User: The target is a phage tail assembly protein from Gammaproteobacteria.

Target sequence: MTIIATQTGELSDGLVFNGTIHKNFELRLPVMRDNGQALEETEERFQTVDGFAADYYYRCAVMAATLVRLGDIPQEELTAELLHDNMTPEDFNILLASRNVLKVKRNGGNPGSPDSGSQSLSSGATE

Starting minibinder: MSIEEAREFVLDTLNRNAEAYGLSEKEADEVTSITMSRIDKNLGTIAEVLPDEDDIFAKTAFTFRKTLEKYRAELAQ

This is the structural model for those sequences.
Amino acid sequence: MTIIATQTGELSDGLVFNGTIHKNFELRLPVMRDNGQALEETEERFQTVDGFAADYYYRCAVMAATLVRLGDIPQEELTAELLHDNMTPEDFNILLASRNVLKVKRNGGNPGSPDSGSQSLSSGATE
Amino acid sequence: MSIEEAREFVLDTLNRNAEAYGLSEKEADEVTSITMSRIDKNLGTIAEVLPDEDDIFAKTAFTFRKTLEKYRAELAQ
């Protein structure tokens, strides 16, 4: 098993699947394949990747691919379409916040590390 | 990310993709121009909806690849 960092959390509203509300999640960071496949799926659905609708669906596709679990929903049912059609914006923002926490952990445990590396690995980590 | 920061990131990404594909100067100029035109129409939306640079990178690279494929397909006809 490769070392894959994950982040757990709980949705506020939860996602309904087969009559049950699912709130507990675990996610990983995406890899390039996830982004690429999400774009292919988006283009198939909308015949373009341009515009608000496509961008919102693409976000759902990447997130669905990175969900290690969401409640007891079977992995094969954790799809872009499921999230897109059933997840509230508030809950999606919870997932995004959790992804950001995980990105911070990846940068050597330095909270708030910028993408340029100005808060490099040497800052504050000794506390 | 500001719209201007997103535009700069997109342009940088396009240049790197043109190099990675080993395009001729003509292909690189043409495909980059077409791709940038498409992305620029939606740049505000991209900067707002796709908050992660990885998403902007992936979308730019994808659009570049599709544009290149179409460009080459039209030349082969």

Model: All structures and binding effects here are computed predictions, not measurements.

User: What does L50Y+K59D do to the binder?

Model: Computed binding drops steeply. Originally, loop residue L50 rests against target D55 and Y58, while K59 in helix 3 forms a salt bridge with target D55 and hydrogen-bonds to target V49's backbone. The variant cannot be placed reliably. Charge repulsion is plausible, but this step cannot separate the two mutations.

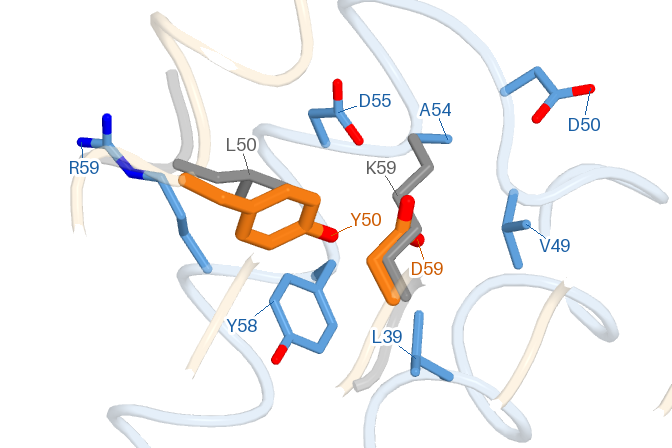
L50Y+K59D is overlaid on the starting pose, with old side chains gray, new ones orange, and target residues, including V49, D55 and Y58, blue. Only one of the repeated predictions is pictured each time, with dashes for its possible hydrogen bonds; only those that persist from model to model count as bonds in the text.

User: What about V49I in helix 2?

Model: Its rank is essentially unchanged, so the starting design remains the baseline. Like valine, isoleucine touches target F52 and D55 and makes a backbone hydrogen bond with target R59. Its packing shifts from target Y56 to R59 without evident benefit.

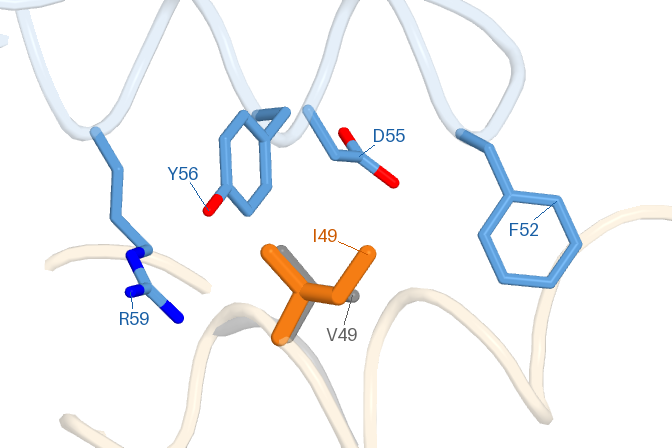
V49I is shown beside target F52, D55, Y56 and R59.

User: And N42E+K59M?

Model: This is a far poorer predicted binder. N42 in helix 2 only grazes target D50 and G51, but glutamate would put negative charge near that aspartate, while methionine removes binder K59's salt bridge. No dependable complex emerges to show which matters more.

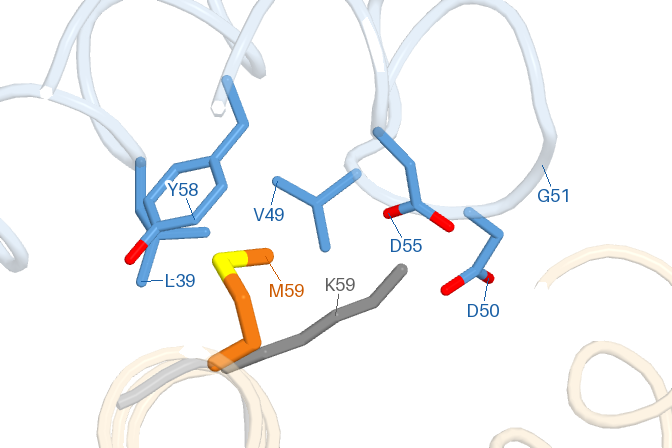
K59M is overlaid on the baseline pose near target V49, D50 and D55.

User: How does T45S in helix 2 fare?

Model: It ranks higher and becomes the baseline. Threonine leans on target F52; serine keeps that contact, adds target G51 and hydrogen-bonds to target D55. Binder N42 also gains a hydrogen bond to target G51's backbone. Losing a methyl group may let the helix settle closer.

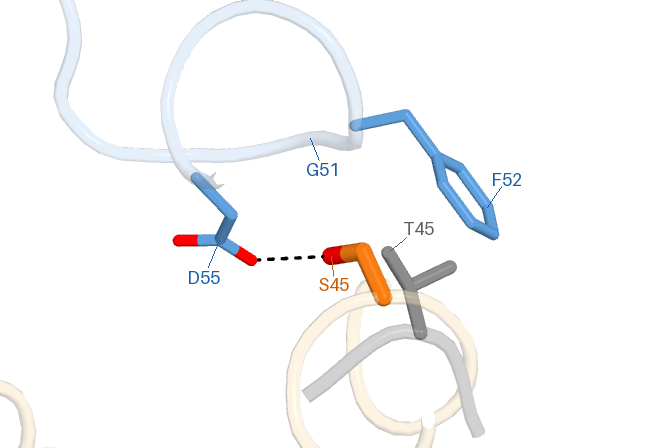
T45S is shown with target G51, F52 and D55.

User: What happens with F62N in helix 3?

Model: Computed binding holds about level, and F62 stays. The ring spans target L39, E40, E43 and V49, whereas asparagine reaches only L39. Binder R65 also loses its salt bridge to target E40. The contacts do not explain why these losses cost so little.

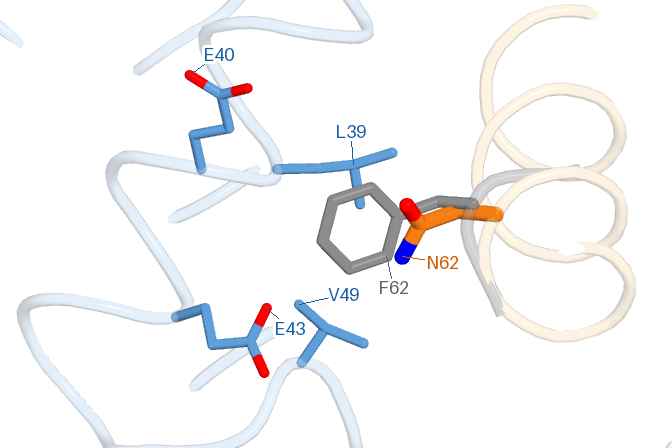
F62N appears beside target L39, E40, E43 and V49.

User: And R38Y in helix 2?

Model: It ranks lower. Tyrosine replaces arginine's salt bridge to target D50 with a hydrogen bond. Although binder K59 now pairs with that aspartate, the result suggests that this acidic loop prefers a positive partner at binder position 38.

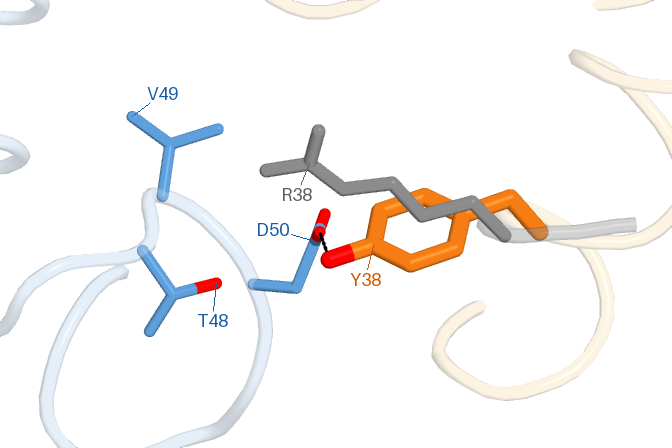
R38Y is shown with target T48, V49 and D50.

User: What does S45D+L50V do?

Model: The design is much less likely to bind, by the model, and has no trustworthy placement. Aspartate could repel target D55, serine's hydrogen-bond partner, and the shorter valine could lose leucine's contact with target Y58. Either or both may be responsible.

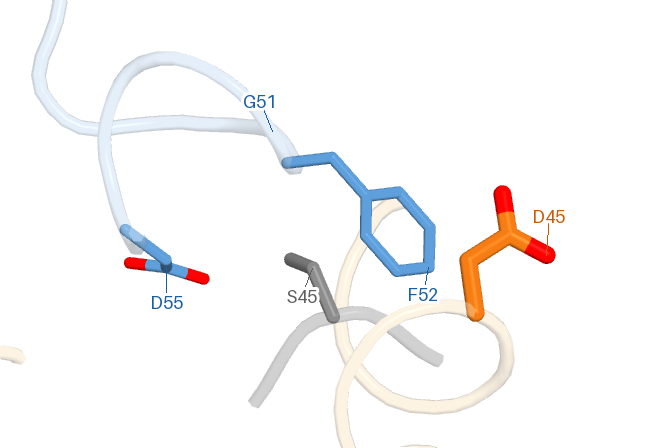
S45D is overlaid on the baseline pose beside target G51, F52 and D55.

User: How about S45N?

Model: It ranks about equally, so serine stays. Asparagine preserves the hydrogen bond to target D55 and adds one to target G51's backbone. A somewhat larger neutral hydrogen-bond donor apparently fits too.

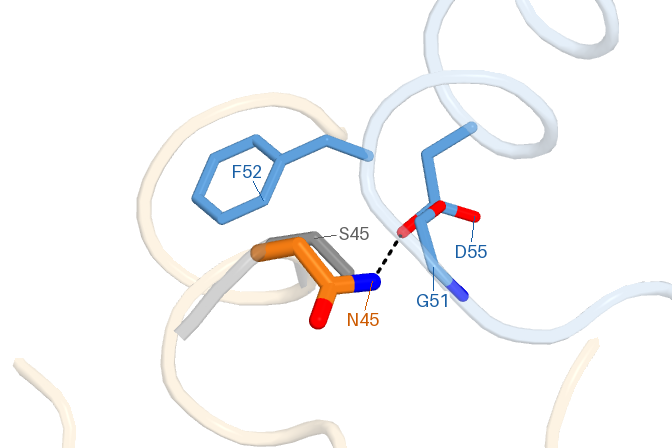
S45N appears with target G51, F52 and D55.

User: And S45K?

Model: Computed binding falls sharply. Lysine retains only the contact with target F52 and forms no salt bridge with target D55. Binder N42 also loses its hold on target D50 and G51. The long side chain probably fits poorly here, despite its complementary charge.

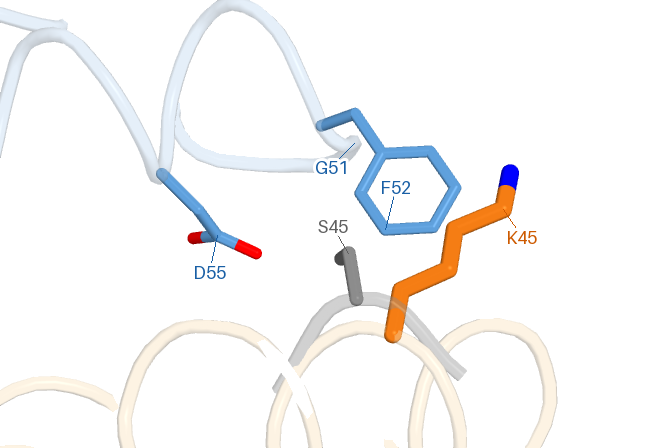
S45K is drawn beside target G51, F52 and D55.

User: What about the binder's D55N, in helix 3?

Model: Predicted binding is much the same, and the baseline stands. Asparagine still hydrogen-bonds with target N35 and Y58 but gives up aspartate's salt bridge to target R99, suggesting that this charge is dispensable.

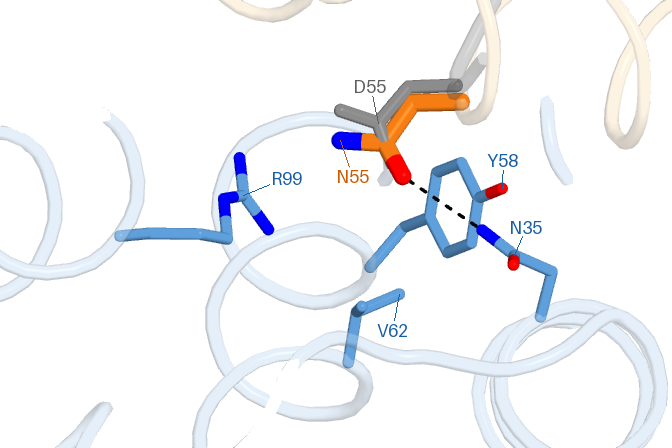
D55N is shown among target N35, Y58, V62 and R99.

User: What does K59M do alone?

Model: It makes a much poorer predicted binder. Methionine keeps lysine's packing against target L39 and V49, but loses both the salt bridge to target D55 and the hydrogen bond to target V49's backbone. That points to lysine's charged tip as the important part.

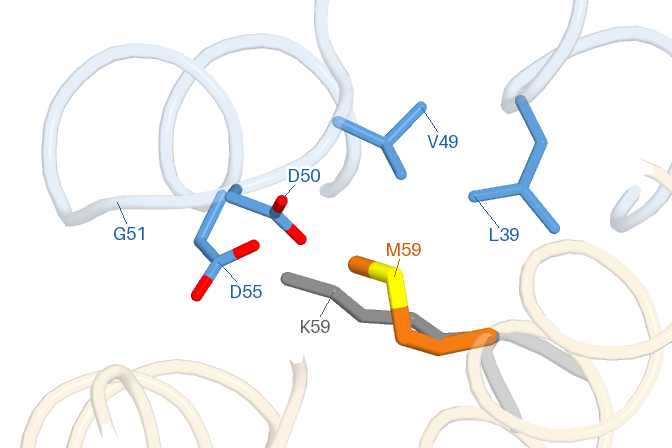
K59M appears beside target L39, V49 and D55.

User: And T63I in helix 3?

Model: Computed binding goes up, and T63I joins T45S in the baseline. Threonine only brushes target V49, whereas isoleucine sits against it. A larger, nonpolar side chain likely covers this hydrophobic loop residue better.

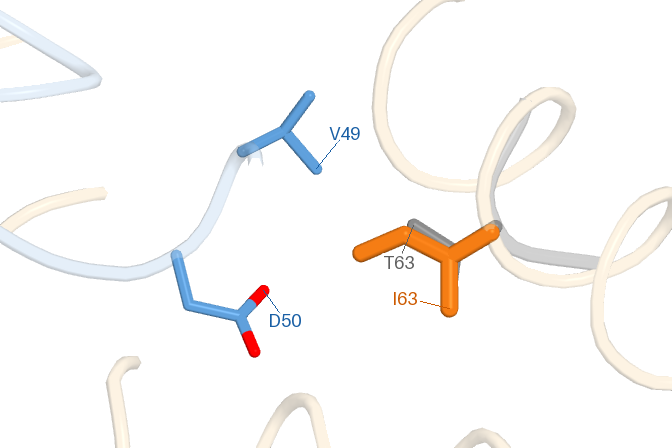
T63I is shown with target V49 and D50.

User: What happens on reverting with S45T?

Model: The design ranks lower, so S45 stays. Threonine still touches target G51, F52 and D55, but lacks the hydrogen bond to that aspartate, supporting the bond's importance. A new salt bridge between binder D54 and target K103 evidently does not compensate.

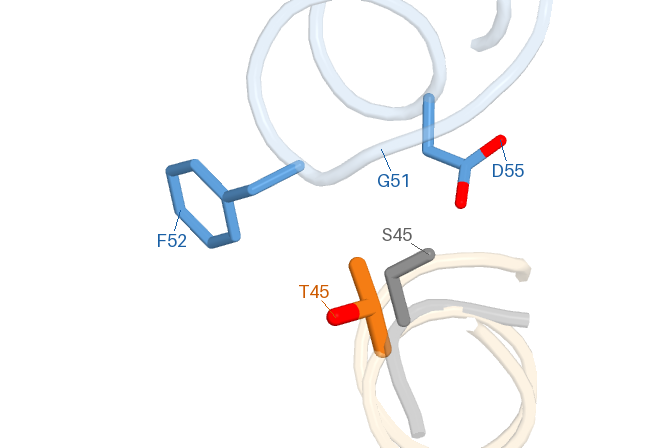
S45T appears alongside target G51, F52 and D55.

User: And S45D by itself?

Model: By the model, it is less likely to bind. Aspartate hydrogen-bonds to the backbone of target G51 and F52, but puts a negative charge beside target D55, where serine donates a hydrogen bond. That exchange probably outweighs the new backbone bonds.

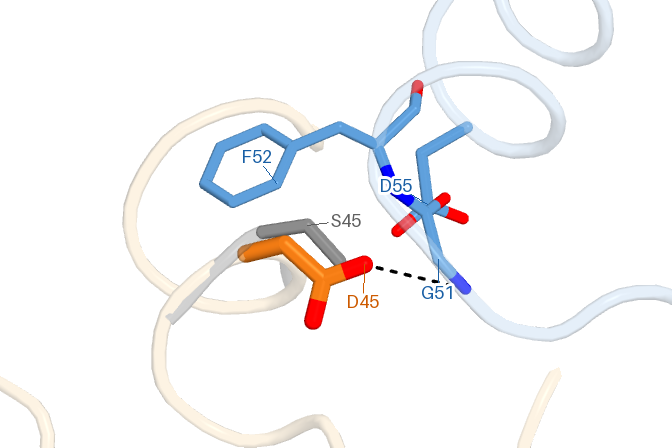
S45D is drawn with target G51, F52 and D55.

User: How does K59D fare alone?

Model: It ranks far lower, with no reliable bound arrangement. Aspartate cannot supply lysine's hydrogen bond to target V49's backbone, and would presumably repel target D55. As with methionine, the positive tip is missing.

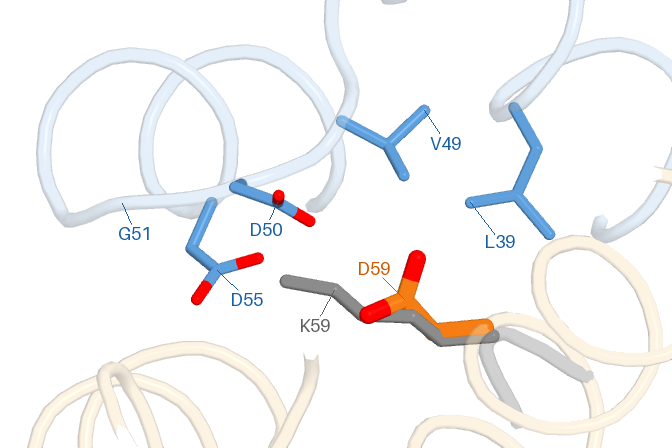
K59D is overlaid on the baseline pose near target V49, D50 and D55.

User: What about T32I+D55F?

Model: This is a better predicted binder, and both mutations enter the baseline. Position 32 in helix 2 has no consistent target contact before or after. At position 55, phenylalanine gives up the hydrogen bond to target N35 and the salt bridge to R99, but nestles among target Y58, R59, V62 and R99. Aromatic rings suit such surroundings, including the hydrocarbon stems of arginines. That packing may explain the gain, though no step isolates either mutation.

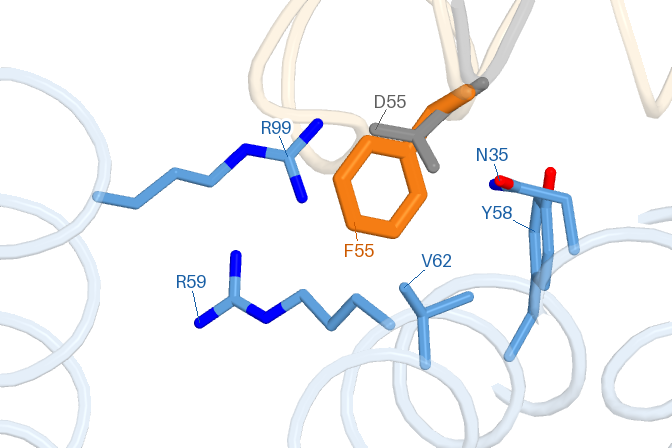
D55F is shown among target N35, Y58, R59, V62 and R99.

User: And V49L+K59Y?

Model: Computed binding plunges, and the model finds no convincing complex. Binder V49 normally lies against target F52, D55, Y56 and R59, a fit leucine might disturb. Tyrosine removes K59's charge, a likely cause given the other replacements there, although leucine's share is unknown.

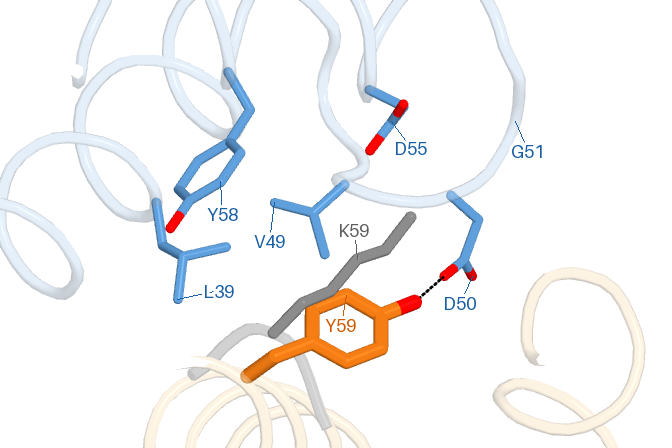
K59Y appears with target L39, V49, D55 and Y58.

User: Which design is best overall, and what does this target want?

Model: The design carrying T32I+T45S+D55F+T63I ranks far higher than the start and has a confidently predicted interface.

Its sequence: MSIEEAREFVLDTLNRNAEAYGLSEKEADEVISITMSRIDKNLGSIAEVLPDEDFIFAKTAFIFRKTLEKYRAELAQ

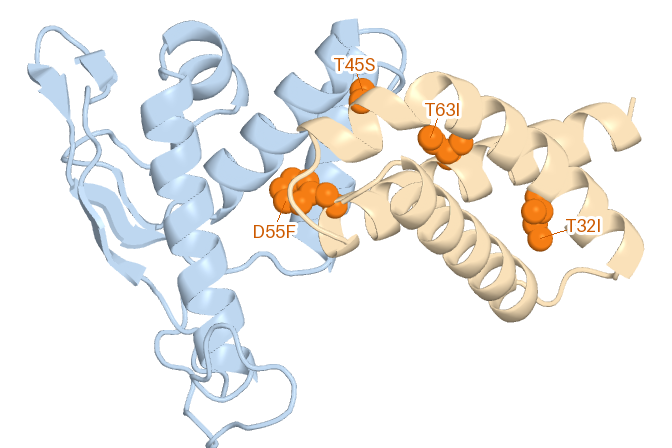
The whole complex shows the target in pale blue and the binder in pale orange, with mutated side chains as orange spheres.

The predictions favor a binder whose helices 2 and 3 engage the target's V49 to G51 loop and nearby D55. The clearest preference is lysine at binder position 59, bridging target D55 and the loop's backbone. Position 45 favors a compact, neutral donor to that same aspartate, either serine or asparagine, and position 38 does better with arginine than tyrosine opposite target D50.

Around these polar contacts, the predictions favor hydrophobic side chains: isoleucine at 63 against target V49, valine or isoleucine at 49 against target F52, and probably phenylalanine at 55 against target Y58 and V62, though it appears only with T32I. Binder position 62 tolerates asparagine despite the ring's broad contacts. The modelled results argue against replacing binder K59, and against threonine or a charge of either sign at position 45.